# Side-chain substitutions in a minibinder against an Onchocercidae cytidyltransferase-like domain-containing protein

Target sequence: MDDIALLVIGPKFMQDIGILLASISKTITNKLYVRVAAELDLFEVLSQVYMEGSRVCDTLDIRIIIDDSRERTFKTIISEDKTIECNRTIEKSYDAVVLGGTFDRLHNGHKLLLSRAVMAASERIICGITCGDMIKSKISNDLAELQSIRREDFFSPHVNFALASLN

Starting binder, 63 residues: MKKKYLLPILMPDPEGETGLYEVSAEAETDREAAKILLEKAAEQARKNAKARGKKIEIEVEVR

Predicted complex (target, then binder):
């Protein structure tokens, strides 16, 4: 069956993204591209998609299409309404966005943060990366990983930004 | 001339679930911004941990 599809989220699908993703994951096994109706708050929907995706279908590779107005061809398109407009203007309100974390394995949290950075930064994205073999601080929450990021890595000009660009 | 910086970050919310937070700073340099942003993030983490009945120690140092 098809292992790649496009999901278009409008006001109706937005009401319960978790149920929607759980249902879709029964038939779409590899990759789900997601576009969001222009009338919806893009980041609010992205947040729900990535967080709910981790919760209900963590093996599905979910990619949000943020600003691609170019035509792509999908054999399977899942939409509540064929007339939904998704093209939008994104106001980039910040000169720079700062990110931290380990990027040895990309998951939906990283994708969400990178997506926010692409939406918000007009000049640059500054990413701190911890490299190689890490002895992780066992500080008990996600902020503790931010503390363990080496400061030179945090401001390295050679930051890897590949994933957000691929969406 | 000051620039606007944003740090989006995932941390446990007051209920212990992963939450998305954003902190921002206006600063003239990346170093100044990093210090302000990390201190704001640390304060939010402390606040969330306190709501869970926990104390965490976070020290911010930027060179």
């Amino acid at each position: 069956m098809d292992d790649i599809a496009l999901l278009v989220i409008g006001p109706k699908f937005m009401q319960d993204i978790g149920i929607l993703l759980a249902s879709i994951s029964k038939t779409i096994t590899n990759k789900l591209y997601v576009r969001v109706a222009a009338e919806l708050d893009l980041f609010e929907v992205l947040s729900q998609v990535y967080m709910e995706g981790s919760r209900v279908c963590d093996t599905l590779d979910i990619r949000i299409i943020i600003d691609d107005s170019r035509e792509r061809t999908f054999k399977t398109i899942i939409s509540e309404d064929k007339t939904i407009e998704c093209n939008r203007t994104i106001e980039k309100s910040y000169d720079a966005v700062v990110l931290g974390g380990t990027f040895d394995r990309l998951h939906n949290g990283h994708k969400l943060l990178l997506s926010r950075a692409v939406m918000a930064a007009s000049e640059r994205i500054i990413c701190g990366i911890t490299c190689g073999d890490m002895i992780k601080s066992k500080i008990s929450n996600d902020l503790a990983e931010l503390q363990s990021i080496r400061r030179e890595d945090f401001f390295s000009p050679h930051v890897n930004f590949a994933l957000a660009s691929l969406n | 001339m000051k620039k606007k910086y944003l740090l989006p970050i995932l941390m446990p919310d007051p209920e212990g679930e992963t939450g998305l937070y954003e902190v921002s700073a206006e600063a003239e340099t990346d170093r100044e911004a990093a210090k302000i942003l990390l201190e704001k993030a640390a304060e939010q983490a402390r606040k969330n941990a306190k709501a869970r009945g926990k104390k965490i120690e976070i020290e911010v140092e930027v060179r």

The site on this cytidyltransferase-like protein centers on a hydrophobic strand, Ala96 to Leu99, with the Tyr94/Asp95 loop leading into it and the helical residues Leu113 and Arg116 alongside. The binder's first strand pairs with the target through backbone hydrogen bonds from its Lys4 and Leu6. Binder Lys3, Glu22 and Asp30 form salt bridges with target Glu123, Arg116 and Arg124, respectively.

All structures and binding effects here are computed, so treat them as presumably reasonable guesses rather than measurements.

## Step 1: Y5I

It seems that Y5I, placed in the starting design, is very unfavorable to predicted binding. Tyr5, on the binder's first strand, rests against target Ala96, while the isoleucine variant has no reliable pose. A broad ring may cover that small alanine better than a branched side chain can. Tyr5 stays.

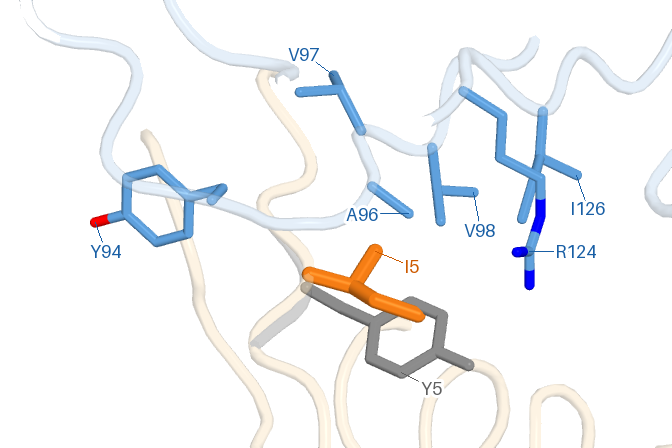
Y5I near target Ala96, Val97 and Val98, with the old side chain gray, the new one orange and target residues blue. Dashes in these pictures mark polar contacts in a single prediction; some don't hold up in repeat predictions, and the text doesn't count them.

## Step 2: L38V

L38V leaves predicted affinity about as it is. Neither leucine nor valine at this position in the binder's helix keeps in contact with the target, so shortening it apparently costs little. The substitution is not kept.

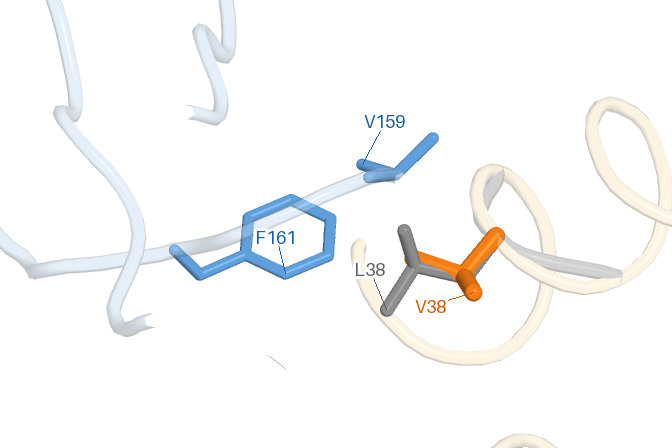
L38V with target Val159 and Phe161.

## Step 3: I9F

The I9F variant's computed binding is on par with that of the running best. Both side chains only graze target Leu113 from the first strand. The pose moves and binder Glu22 settles against target Arg116, without evident benefit, so Ile9 stays.

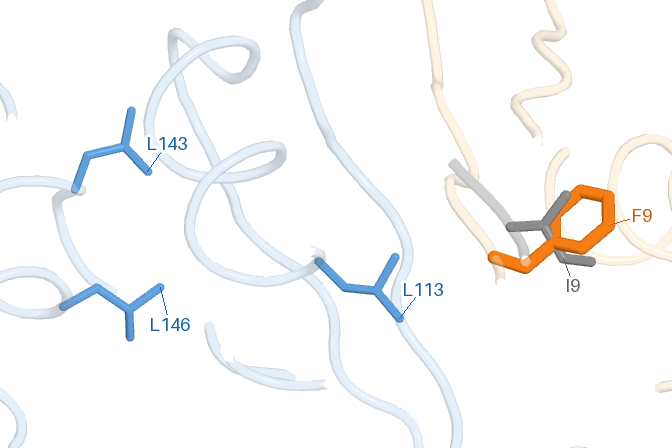
I9F with target Leu113, Leu143 and Leu146.

## Step 4: L20K

If L20K were made, predicted binding would be severely compromised. Leu20, on the binder's second strand, lies against target Phe43, and with lysine the complex cannot be placed with confidence. The likely problem is putting a charge where an aromatic neighbor favors nonpolar packing. Lysine is dropped.

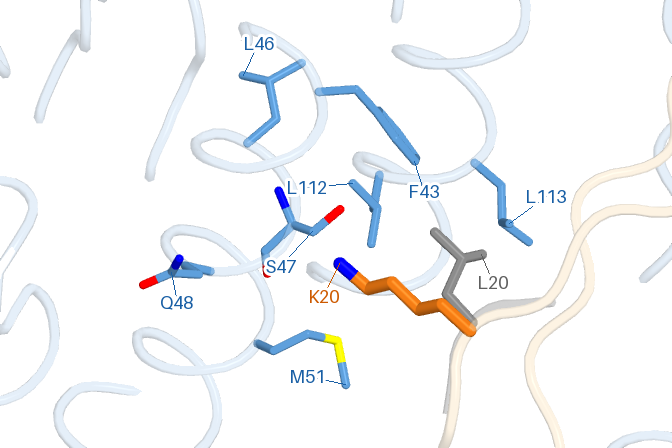
L20K with target Phe43, Met51 and Leu113.

## Step 5: A41L

If A41L is introduced, binding is expected to stay about the same. Ala41 in the binder's helix has no lasting target contact, and the longer leucine finds none either. The running best is unchanged.

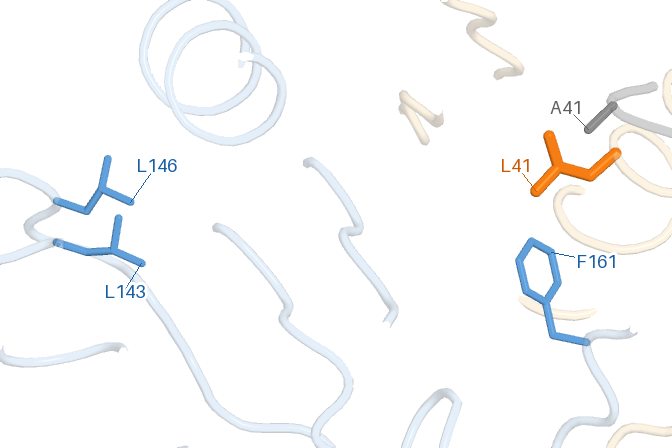
A41L with target Leu143, Leu146 and Phe161.

## Step 6: K4N

K4N seems inconsequential for predicted binding. Asparagine preserves lysine's packing against target Tyr94 and its backbone pairing with Asp95 and Ala96, and adds hydrogen bonds to the target backbone at Ser93 and Asp95. Meanwhile, binder Lys3 approaches the like-charged target Arg124. That repulsion may offset the gain, or the new bonds may simply replace bonds to water. Lys4 stays.

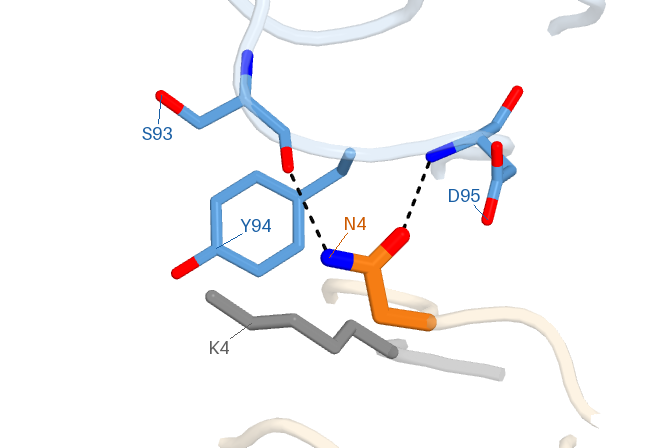
K4N with target Ser93, Tyr94 and Asp95.

## Step 7: P8E

P8E weakens predicted affinity. Pro8, on the binder's first strand, nestles among target Val97, Leu99, Leu113 and Arg116. Glutamate retains these neighbors and adds a salt bridge to Arg116, packing and a hydrogen bond at Ala117, and backbone pairing with target Val98 and Gly100.

However, the pose shifts. Binder Leu10, Thr18 and Leu20 lose target Gly109, Met51 and Phe43, respectively, although Ile9 gains target Gly100 and Leu20 gains target Leu113. Those losses, or the cost of burying a carboxylate among hydrophobic residues, may outweigh the new bonds. Pro8 stays.

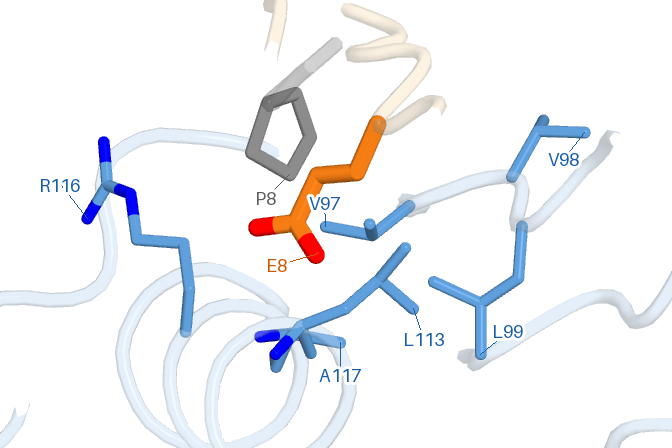
P8E with target Val97, Leu99, Leu113, Arg116 and Ala117.

## Step 8: R63Y

For R63Y, modelled binding roughly matches the running best. The binder's last residue has no stable target contact as arginine or tyrosine, which probably explains the indifference. Arg63 stays.

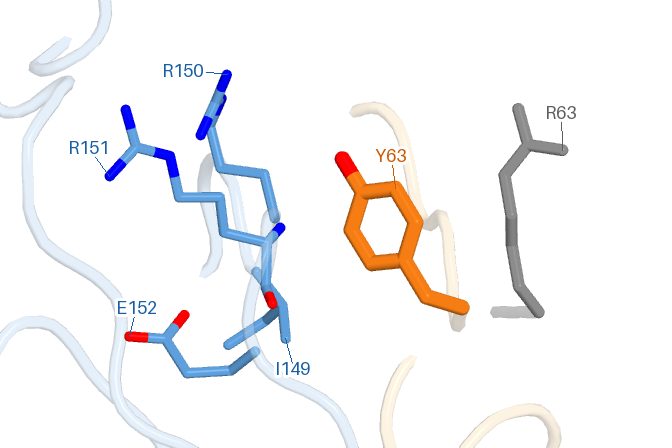
R63Y with target Ile149 through Glu152.

## Step 9: K4Y

If K4Y were made, binding would be expected to suffer greatly. Binder Lys4 lies against target Tyr94 and helps pair the strands, but the tyrosine variant yields no dependable pose. Since asparagine is tolerated, the ring's bulk is a likelier cause than the lost charge. Tyrosine is rejected.

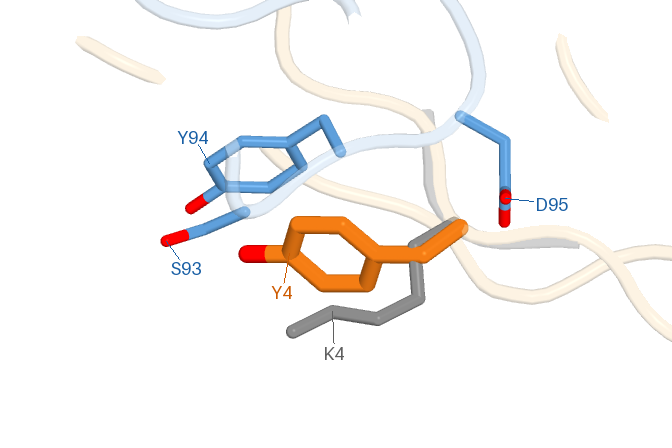
K4Y with target Ser93, Tyr94 and Asp95.

## Step 10: E57A

If E57A is introduced, predicted binding will hardly move. This binder loop position has no consistent target partner before or after. Binder Glu22 gains packing against target Arg116, again without a clear benefit, and Glu57 stays.

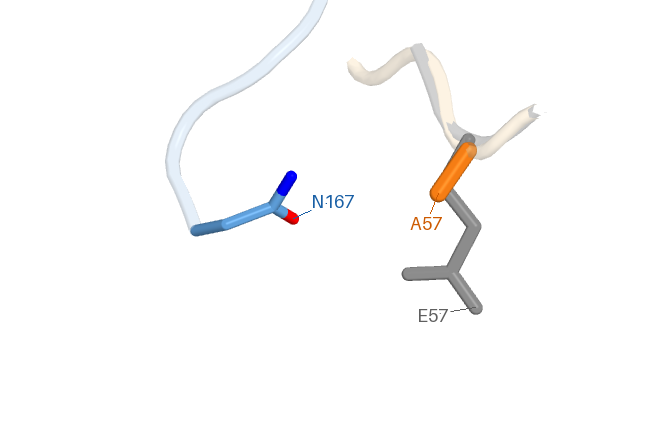
E57A with target Asn167.

## Step 11: L6I

It seems that L6I is highly unfavorable to computed binding. Binder Leu6 touches target Tyr94, Val97 and Arg116 while its backbone pairs with Ala96 and Val98. Isoleucine keeps all but the Arg116 contact. In the shifted pose, binder Lys3 nears the positive target Arg124, and binder Leu38 meets target Phe161. Branching closer to the backbone may fit this spot poorly. Leu6 stays.

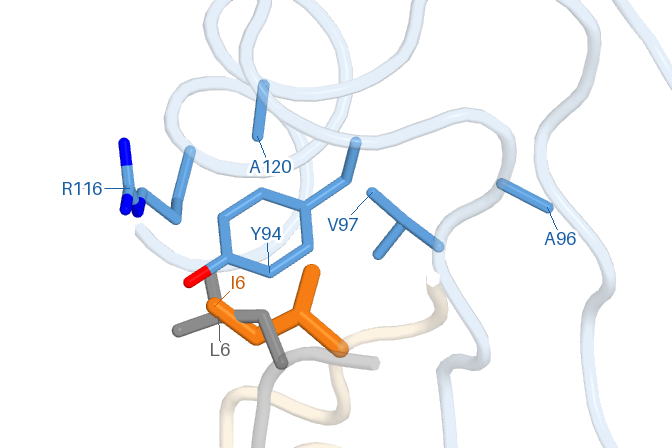
L6I with target Tyr94, Val97 and Arg116.

## Step 12: P12K

P12K improves predicted affinity and is carried forward. Neither residue at this first-strand position holds a steady target contact here, so the contacts do not explain the gain. The pose does move, and one possibility is that removing proline's backbone constraint lets the strand settle differently.

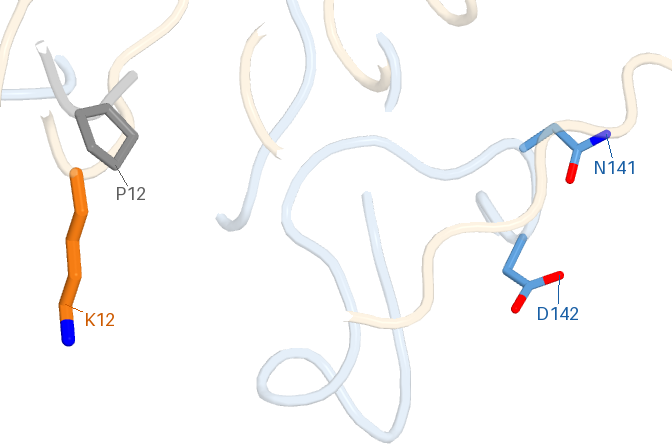
P12K with target Asn141 and Asp142.

## Step 13: L6I on the P12K background

The L6I variant's predicted binding is weaker than that of the new running best. Here binder Leu6 already lacks the contact with target Arg116, and both isomers share the same backbone pairing and packing against target Tyr94 and Val97. Losing Arg116 therefore cannot be the whole explanation for isoleucine's cost, which points toward side-chain shape. Leu6 stays.

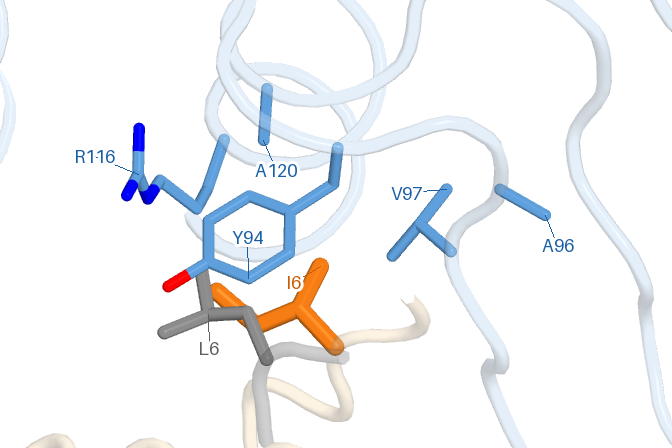
L6I with target Tyr94, Ala96, Val97 and Arg116.

## Step 14: T18M

If T18M were made, modelled binding would be essentially untouched. Thr18, on the binder's second strand, contacts target Met51. Methionine gives that up, while binder Glu22 gains packing against target Arg116. The Met51 contact appears dispensable, but the substitution is not kept.

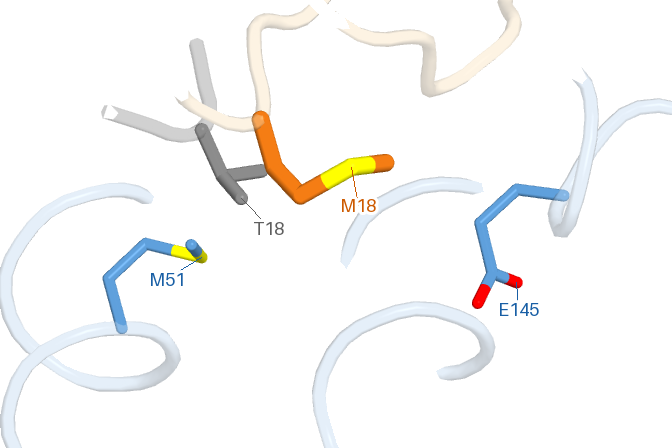
T18M with target Met51 and Glu145.

## Step 15: L6K

If L6K is introduced, binding is predicted to weaken sharply. Lysine keeps the backbone pairing and the contact with target Tyr94, but trades Val97 for Ala120 and brings its charge close to Arg116. Binder Lys3 also nears target Arg124. Lost hydrophobic packing and repulsion plausibly outweigh new contacts from binder Ala34 and Leu38 to target Val159 and Phe161. Leucine is retained.

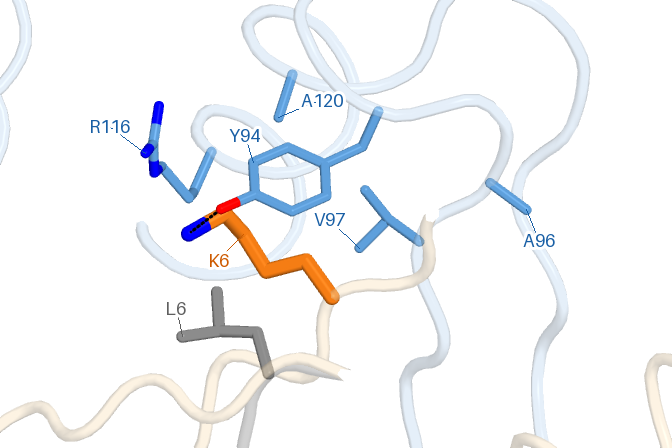
L6K with target Tyr94, Val97, Arg116 and Ala120.

## Step 16: A42L

A42L appears to make little difference to predicted binding. Neither side chain at this binder helix position engages the target persistently. Binder Asp30 slips away from target Ile126 at no evident cost, and Ala42 stays.

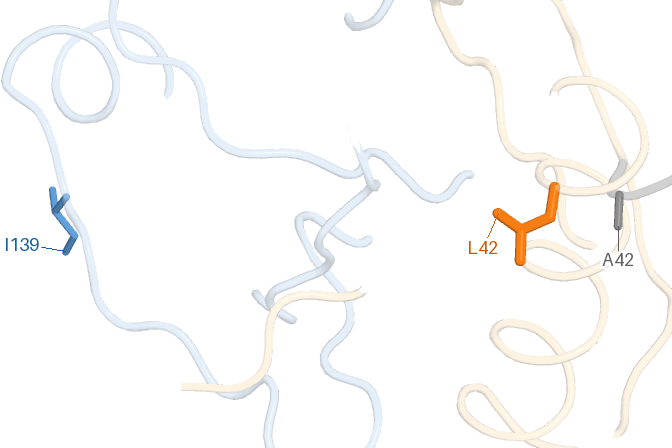
A42L with target Ile139.

## Step 17: L20Y

L20Y raises predicted affinity and joins P12K in the running best. Tyrosine, like leucine, sits against target Phe43. As the pose adjusts, binder Leu6 regains target Arg116 and binder Asp30 loses target Ile126. An aromatic ring may offer Phe43 a broader nonpolar face, which also fits lysine's poor showing here.

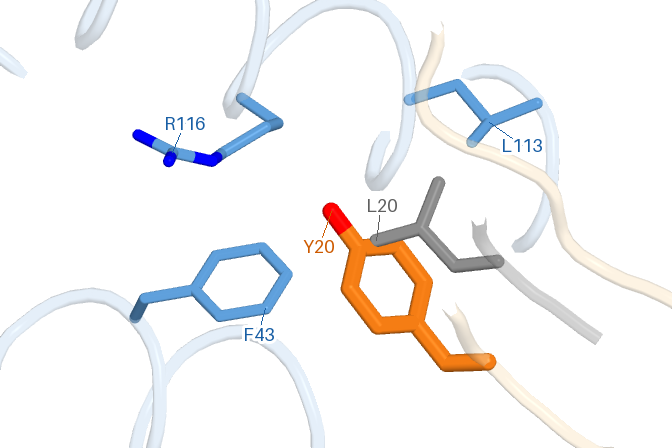
L20Y with target Phe43, Leu113 and Arg116.

## Step 18: L38Y

With L38Y, computed binding is stronger than that of the running best, and the substitution is kept. Binder Leu38 has no regular target partner, whereas tyrosine reaches from the helix to target Val98. Added reach is the likely advantage, consistent with the shorter valine making no difference.

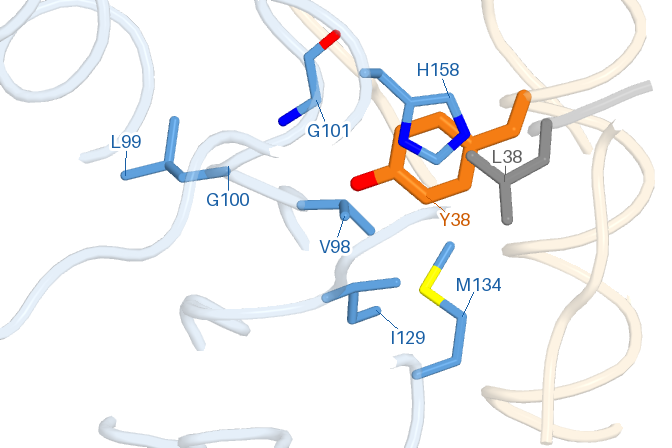
L38Y with target Val98, Gly100, Ile129 and Met134.

## The resulting design: P12K+L20Y+L38Y

The overall best sequence is: MKKKYLLPILMKDPEGETGYYEVSAEAETDREAAKILYEKAAEQARKNAKARGKKIEIEVEVR

It is predicted to bind far better than the start, with a confidently modelled interface. In this complex, binder Lys12 and Ile56 both touch target Leu166, binder Tyr20 spans target Phe43 and Leu113, and binder Asp30 again lies against target Ile126.

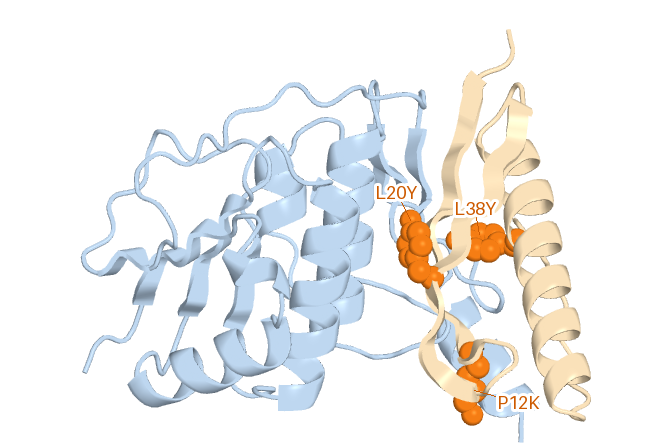
The whole final complex, with the target pale blue, the binder pale orange and the side chains of P12K+L20Y+L38Y as orange spheres.

## What this target wants

The predictions favor a binder strand paired with the target backbone from Asp95 to Val98 and lined with well-fitted, largely nonpolar side chains. That means Tyr5 over target Ala96, Leu6 against target Tyr94 and Val97, and Pro8 beside target Leu99 and Leu113. They also favor tyrosines at binder positions 20 and 38, facing target Phe43 and Val98, and lysine over proline at 12, for less certain reasons. The salt bridges from binder Lys3, Glu22 and Asp30 persist, though no substitution tests them directly.

In the binder, the predictions disfavor isoleucine at 5 or 6, lysine at 6 or 20, glutamate at 8, and tyrosine at 4, where lysine or asparagine serves. The substitutions tried at 9, 18, 41, 42, 57 and 63 matter little. Overall, predicted affinity seems to depend more on side-chain shape and aromatic packing than on extra polar bonds.